Target, an archaeal PRC-barrel domain-containing protein (possibly a single domain of it): MSGKEAIPRSKLIGMQVYNPDGTYVGKIEDLAFIPGEKEILVKVRDRYGRSTDVEWDNLGGVGDIVILKEKVEVKPPPEKEKVICPTCGKPATYIQQYKRWYCYNCKKYL

Starting nanobody (VHH): EVQLVESGGGLVQPGGSLRLSCAASGVTFSEYNVGWFRQAPGKGREFVATHTTERDGGRTNYADSVKGRFTISRDNAGNSVYLQMNSLRAEDTAVYYCLFYRLSYDRYYFGPVYWGQGTQVTVSS

Modelled complex:
Amino acid sequence: MSGKEAIPRSKLIGMQVYNPDGTYVGKIEDLAFIPGEKEILVKVRDRYGRSTDVEWDNLGGVGDIVILKEKVEVKPPPEKEKVICPTCGKPATYIQQYKRWYCYNCKKYL
Amino acid sequence: EVQLVESGGGLVQPGGSLRLSCAASGVTFSEYNVGWFRQAPGKGREFVATHTTERDGGRTNYADSVKGRFTISRDNAGNSVYLQMNSLRAEDTAVYYCLFYRLSYDRYYFGPVYWGQGTQVTVSS
Repeated sequence: MSGKEAIPRSKLIGMQVYNPDGTYVGKIEDLAFIPGEKEILVKVRDRYGRSTDVEWDNLGGVGDIVILKEKVEVKPPPEKEKVICPTCGKPATYIQQYKRWYCYNCKKYL
Repeated sequence: EVQLVESGGGLVQPGGSLRLSCAASGVTFSEYNVGWFRQAPGKGREFVATHTTERDGGRTNYADSVKGRFTISRDNAGNSVYLQMNSLRAEDTAVYYCLFYRLSYDRYYFGPVYWGQGTQVTVSS
């Protein structure tokens, strides 16, 4: 049987990852292992800066980019509850420290 | 050796049309999924369209930004894929790359991924 060649981690790091339908998943930033398991997880950083684990066996096509066998969803960060300033109609921002909504346009808490 | 050669790029006015072609050699074309990606100056590579084989779903997918304006098609007998681009806009300016790929479900191998060298599309008044 023709030899299987090892793939160094450095070859994979930075490769762009796409779903089978062409949608972008992210760039490979690392490989990871769960203690006690033999399977390799591929850490992929999406365009929102979040890391998603992709199973090694989901890598379907590999060249200058990676194309997955099965789609991995990359959802935008959930919009927090949209709270609209009643004075100006623009979205307010939640201030975690005070647990209140603030309107930067009106410079006031709601 | 697998070779992909894009053609059909050029300079066009907004609202105009272009038809990109990508001819493949060195592959059994009907076994490959095909697609188009683009890269605008200073930006990352962006998906445009893909057409998968029946094995991989038999679907045509488009980026939201091009739906209704762009159409991907393939000619298996002519080993070619096309991108018809209508109602072109300035934001469509980019280098367009064709993509041929196969997914491998064999745990010992990955499927190959091939890119063309790209063809420039410029939409300007």

The site centred on the target's Gly60–Val62 strand, with hydrophobic Ile7, Trp56, Leu59, Ile65 and Ile67 nearby, along with Lys69. The nanobody's CDR3 paired with that strand through backbone hydrogen bonds, while its framework rested against target Tyr18, Asp21 and Gly22. Numbering is sequential along each chain and follows no antibody scheme.

All structures and binding effects here were computed, and none was measured. Each mutant was made from, and compared with, the best design so far, called the parent sequence. Swapped residues are always the binder's.

The first mutant, p.Tyr101Met, replaced a CDR3 tyrosine that lay against target Ile67 and hydrogen-bonded to the backbone of target Pro20. Predicted affinity turned out far lower. No reliable binding pose emerged, suggesting that a flexible methionine could not stand in for the rigid phenol ring.

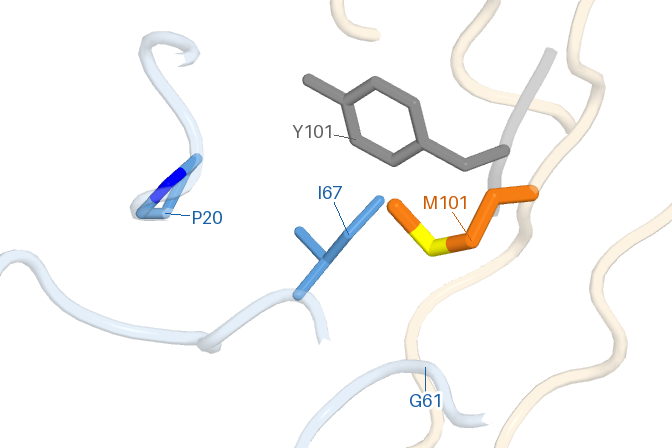
The p.Tyr101Met swap, with the old side chain in gray, the new one in orange, and target Pro20, Gly61 and Ile67 in blue. These views use one predicted model apiece and draw its polar contacts as dashes; a bond that most other predictions lack is treated as absent in the text.

In p.Tyr101Ile/p.Tyr105Gln, the same tyrosine changed along with another that leaned on target Lys69. Relative to the parent sequence, this made a poorer predicted binder. Its placement was uncertain, and either lost ring could have been responsible.

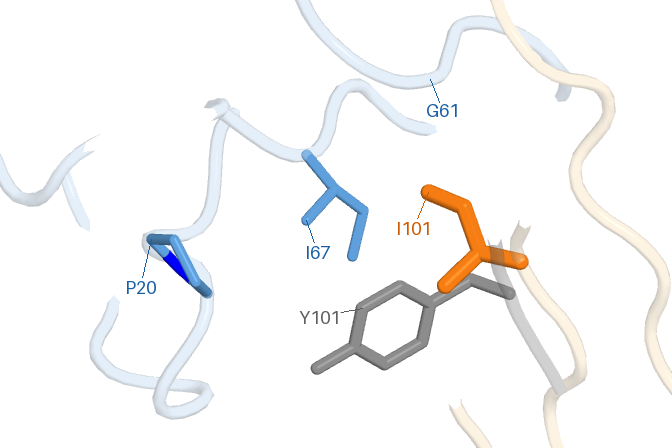
The p.Tyr101Ile swap beside target Pro20, Gly61 and Ile67.

The mutant p.Leu103Pro/p.Phe110Tyr altered a CDR3 leucine touching target Gly60 and Ile67, and a phenylalanine nestled among target Ile7, Trp56, Leu59 and Val62. The computed result was a regression, with no dependable pose. Proline may have distorted the loop, or the added hydroxyl may have suited the hydrophobic patch poorly.

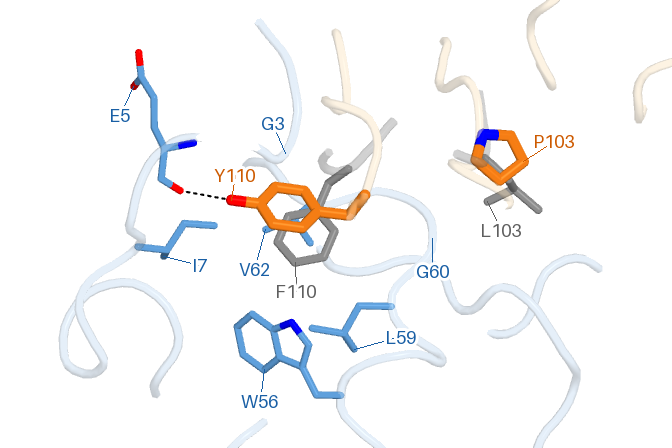
The p.Leu103Pro/p.Phe110Tyr swaps near target Ile7, Trp56, Leu59, Gly60 and Val62.

The single swap p.Phe110Ile changed only the residue in that hydrophobic patch. Modelled affinity came out lower. The complex could not be placed confidently; perhaps isoleucine, which branches next to the backbone, had the wrong shape to reach in.

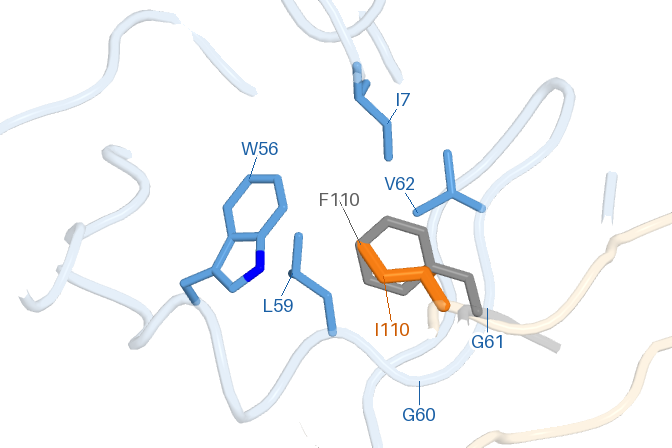
The p.Phe110Ile swap among target Ile7, Trp56, Leu59 and Val62.

At the base of CDR3, p.Leu99Phe enlarged a residue that only grazed target Ile65 and Ile67. It gave a predicted binder about equivalent to the parent sequence and was not kept. Phenylalanine merely brushed Ile67, so the extra bulk apparently found little to grip.

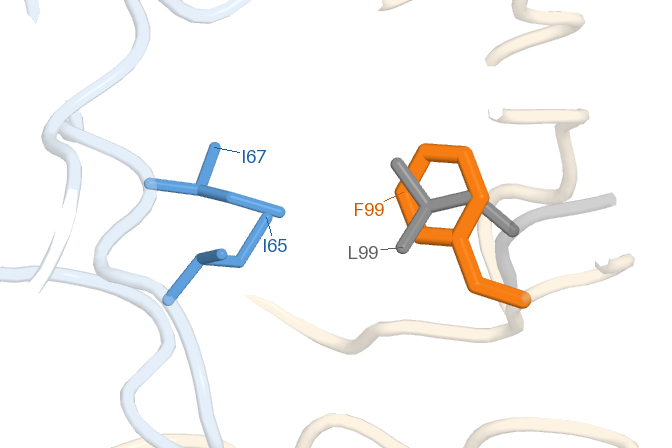
The p.Leu99Phe swap near target Ile65 and Ile67.

Late in CDR3, p.Val113Ile lengthened a side chain seated on target Gly61, Val62, Ile65 and Ile67. The prediction was an improvement, and this mutant became the parent sequence. Isoleucine kept those contacts and also reached target Gly63, its extra carbon probably filling the hydrophobic surface more snugly.

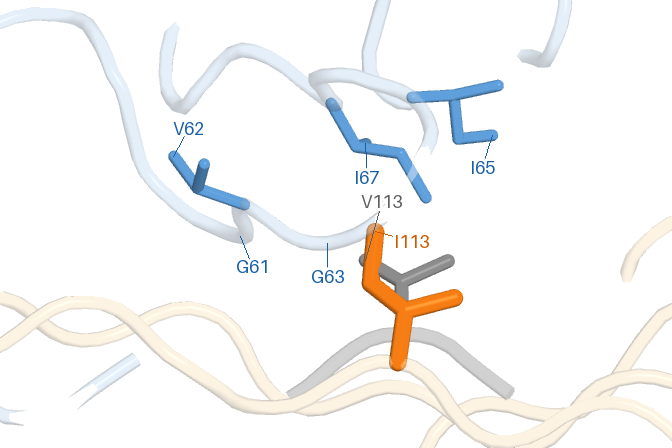
The p.Val113Ile swap against target Gly61, Val62, Gly63, Ile65 and Ile67.

The swaps p.Asn33Ser/p.Asp106Ser, in CDR1 and CDR3 respectively, replaced residues with no lasting target contact. Expected affinity turned out lower. Ser33 still made no steady contact and Ser106 only skimmed target Lys69, so the contacts did not explain the loss.

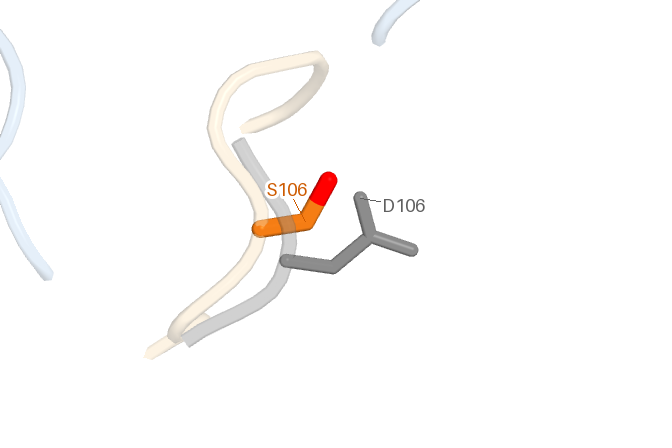
The p.Asp106Ser swap, with no target residue close enough to draw.

In p.Leu103Asn/p.Ser104Leu, the outgoing leucine had touched target Gly60 and Ile67, while the serine had made backbone hydrogen bonds to target Gly60 and Lys69. The pair made a better predicted binder and was carried forward. Asn103 lay against Lys69, and Leu104 kept the Lys69 bond but not the one to Gly60. Elsewhere, binder Arg45 gained a backbone hydrogen bond with target Gln16, binder Phe47 met target Tyr18, and binder Tyr101 met target Gly61. The nanobody seemed to have settled differently on the site, though neither swap could be credited alone.

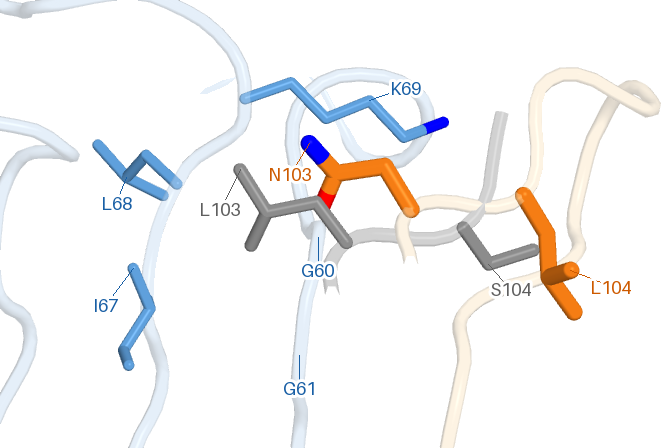
The p.Leu103Asn/p.Ser104Leu swaps beside target Gly60, Ile67 and Lys69.

The mutant p.Tyr101Phe/p.Tyr108Leu changed two CDR3 tyrosines. The first now rested on target Gly61 and Ile67; the second leaned on target Trp56 and made backbone hydrogen bonds to it and Asp57. The calculation showed a regression from the parent sequence. Phe101 preserved its packing while Leu108 lost steady contact, which pointed to position 108 without ruling out the hydroxyl at 101.

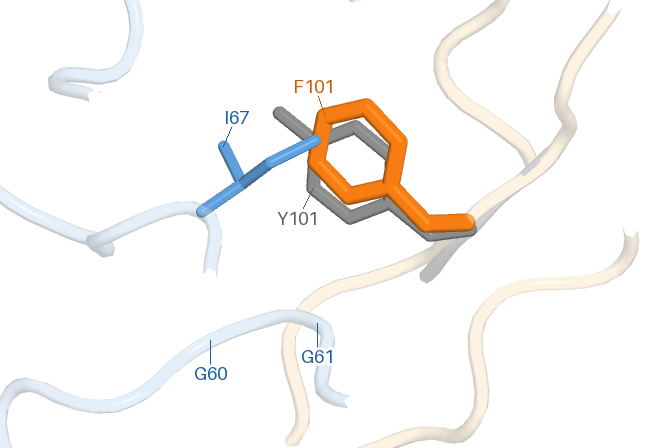
The p.Tyr101Phe swap beside target Gly60, Gly61 and Ile67.

With p.Arg102Gln/p.Tyr109Leu, both old CDR3 residues had only glancing contacts: arginine with target Gly60, and tyrosine with target Gly3, Trp56, Leu59 and Lys69. Predicted affinity was essentially unchanged, and the parent sequence stayed. The replacements were similarly peripheral, probably explaining the tolerance, although binder Arg45 lost its bond to target Gln16.

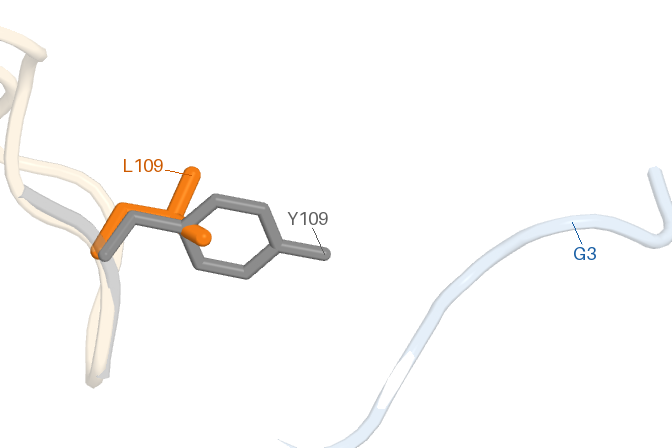
The p.Tyr109Leu swap near target Gly3.

The pair p.Leu104Ile/p.Phe110Leu altered the leucine bonded to target Lys69 and the phenylalanine in the patch around target Trp56. It made a roughly equivalent binder in the model and was not adopted. Ile104 kept the backbone bond, and Leu110 held target Trp56, Leu59 and Val62 but not Ile7. Binder Tyr108 lost its bond to target Asp57. Position 110 thus appeared not to require a ring. Leucine may fit better than isoleucine, though the two were tried in different backgrounds.

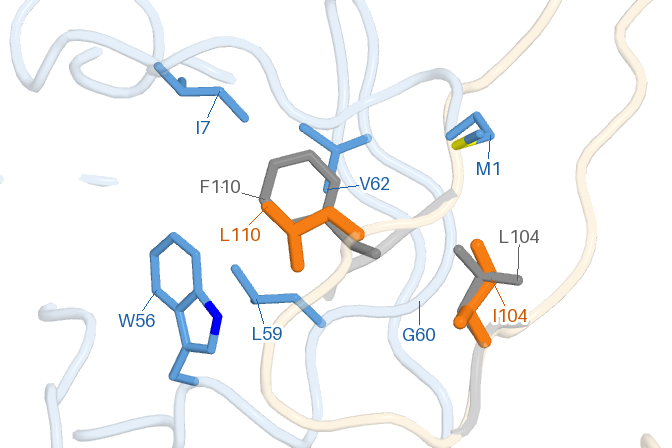
The p.Leu104Ile/p.Phe110Leu swaps with target Ile7, Trp56, Leu59 and Val62.

The swap p.Tyr108Gly removed the ring lying on target Trp56, at a position with backbone hydrogen bonds to Trp56 and Asp57. The computed result was an improvement, giving a new parent sequence. Gly108 retained both bonds, and binder Tyr109 gained a backbone hydrogen bond to target Lys69. Since leucine had lost contact here, glycine's backbone freedom plausibly mattered more than hydrophobic bulk.

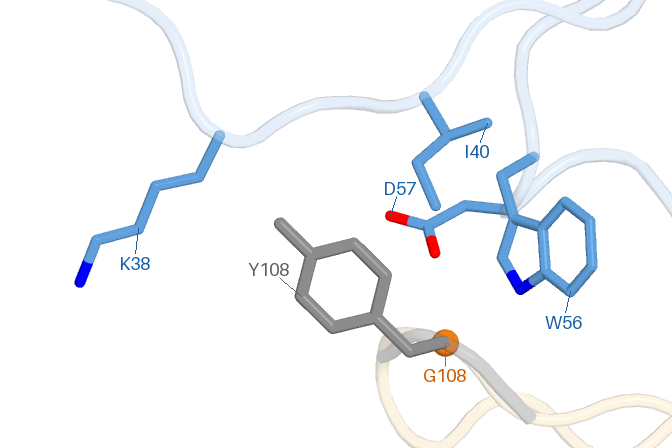
The p.Tyr108Gly swap near target Trp56 and Asp57.

In p.Tyr101Gly, the side chain covering target Gly61 and Ile67 was removed. Modelled affinity turned out far lower. No trustworthy pose remained, as with methionine and isoleucine here, consistent with a flat ring anchoring CDR3 over the target's exposed glycine.

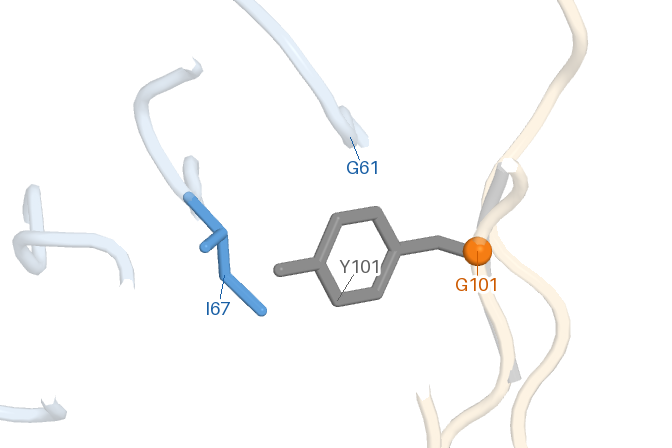
The p.Tyr101Gly swap, overlaid on the parent's pose, with target Gly61 and Ile67.

Both residues changed in p.Leu104Val/p.Tyr105Phe had engaged target Lys69, the leucine through a backbone hydrogen bond and the tyrosine through packing. Relative to the parent sequence, this made a much poorer predicted binder. Val104 kept the bond, but Phe105 scarcely reached the lysine, and binder Trp115 lost its hydrogen bond to the backbone of target Gly63. The missing hydroxyl, the shorter valine or both may have shifted the loop.

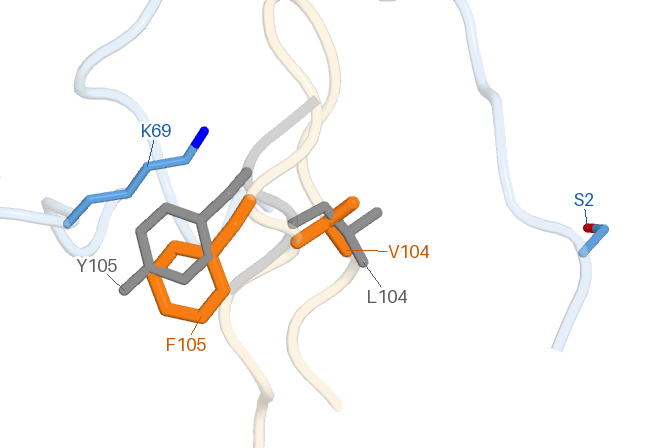
The p.Leu104Val/p.Tyr105Phe swaps near target Ser2 and Lys69.

In CDR2, p.Thr52Val replaced a threonine with no persistent target contact. The prediction showed no real change, so the parent sequence was retained. Valine just brushed target Pro20, presumably too lightly to matter.

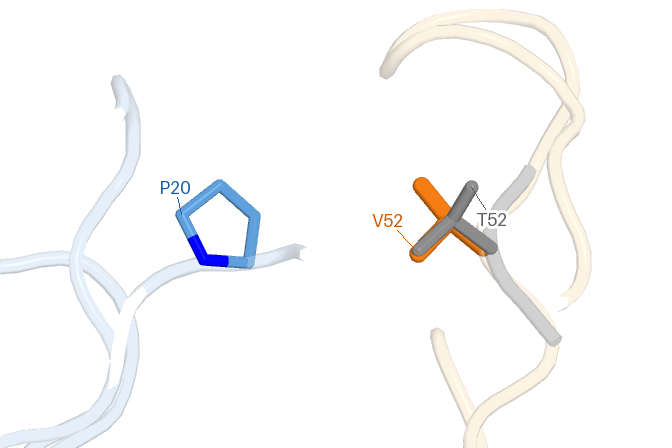
The p.Thr52Val swap near target Pro20.

The mutant p.Asn103Phe/p.Ile113Gln replaced the asparagine against target Lys69 and the isoleucine that covered target Gly61–Gly63, Ile65 and Ile67 while pairing with the Val62 backbone. Expected affinity came out far lower. Phe103 touched target Gly60 and Ile67–Lys69. Gln113 hydrogen-bonded to the backbone of target Asp64 and Ile65, but gave up the Val62 pairing and its packing on Gly61, Ile65 and Ile67. Binder Arg107 and Trp115 gained contacts with target Asp57 and Asp64, respectively, while binder Tyr101, Gly108 and Tyr109 lost their links to target Gly61, Trp56 and Lys69. A polar amide on the hydrophobic surface was a likely cause, although it was not tested alone.

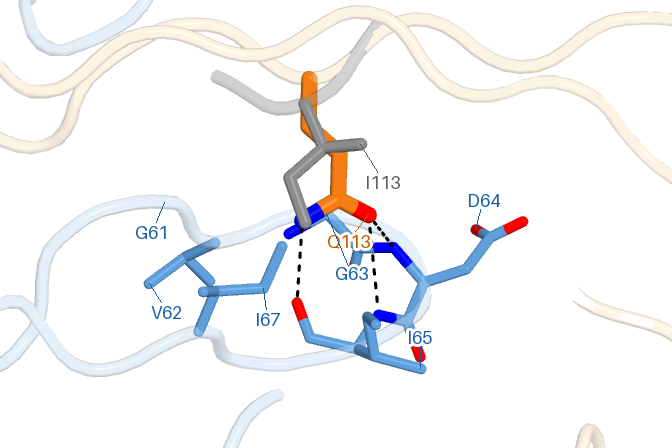
The p.Ile113Gln swap against target Gly61 through Ile65, and Ile67.

The best design overall carried p.Leu103Asn/p.Ser104Leu/p.Tyr108Gly/p.Val113Ile and was predicted to bind far better than the starting nanobody.

Final sequence: EVQLVESGGGLVQPGGSLRLSCAASGVTFSEYNVGWFRQAPGKGREFVATHTTERDGGRTNYADSVKGRFTISRDNAGNSVYLQMNSLRAEDTAVYYCLFYRNLYDRGYFGPIYWGQGTQVTVSS

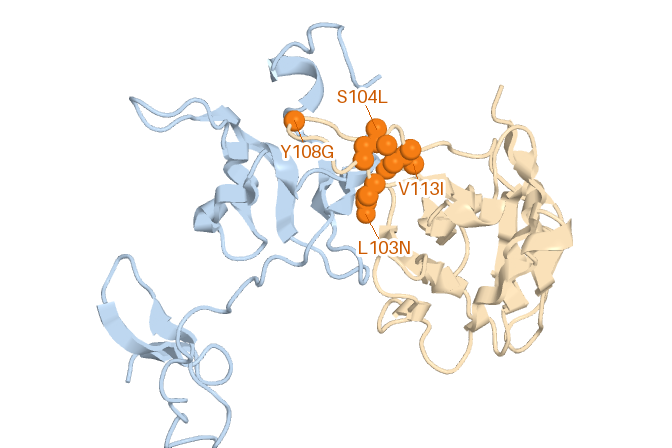
The final complex, with the target in pale blue, the binder in pale orange and the side chains that differ from the start as orange spheres.

Against this target, the predictions favored a CDR3 that paired with the Gly60–Val62 strand through the backbones of binder Gly111 and Ile113, with well-fitted side chains around it. Binder position 101 called for an aromatic ring over target Gly61 and Ile67, and 113 for isoleucine against target Ile65 and Ile67. Position 110 suited phenylalanine, or possibly leucine, beside target Trp56. Glycine was preferred at 108, and the Asn103/Leu104 pair, with Tyr105 retained, around target Lys69. In the final model, binder Phe37 and Phe47 also covered target Tyr18, and salt bridges joined binder Arg45 to target Asp64 and binder Arg107 to target Glu39 and Asp57, though none of these positions was varied.

The predictions disfavored non-aromatic residues at binder position 101 and isoleucine at 110. On the weaker evidence of paired swaps, they also argued against glutamine at 113, leucine at 108 and replacing Tyr105. Swaps at the peripheral positions 52, 99, 102 and 109 brought no predicted gain.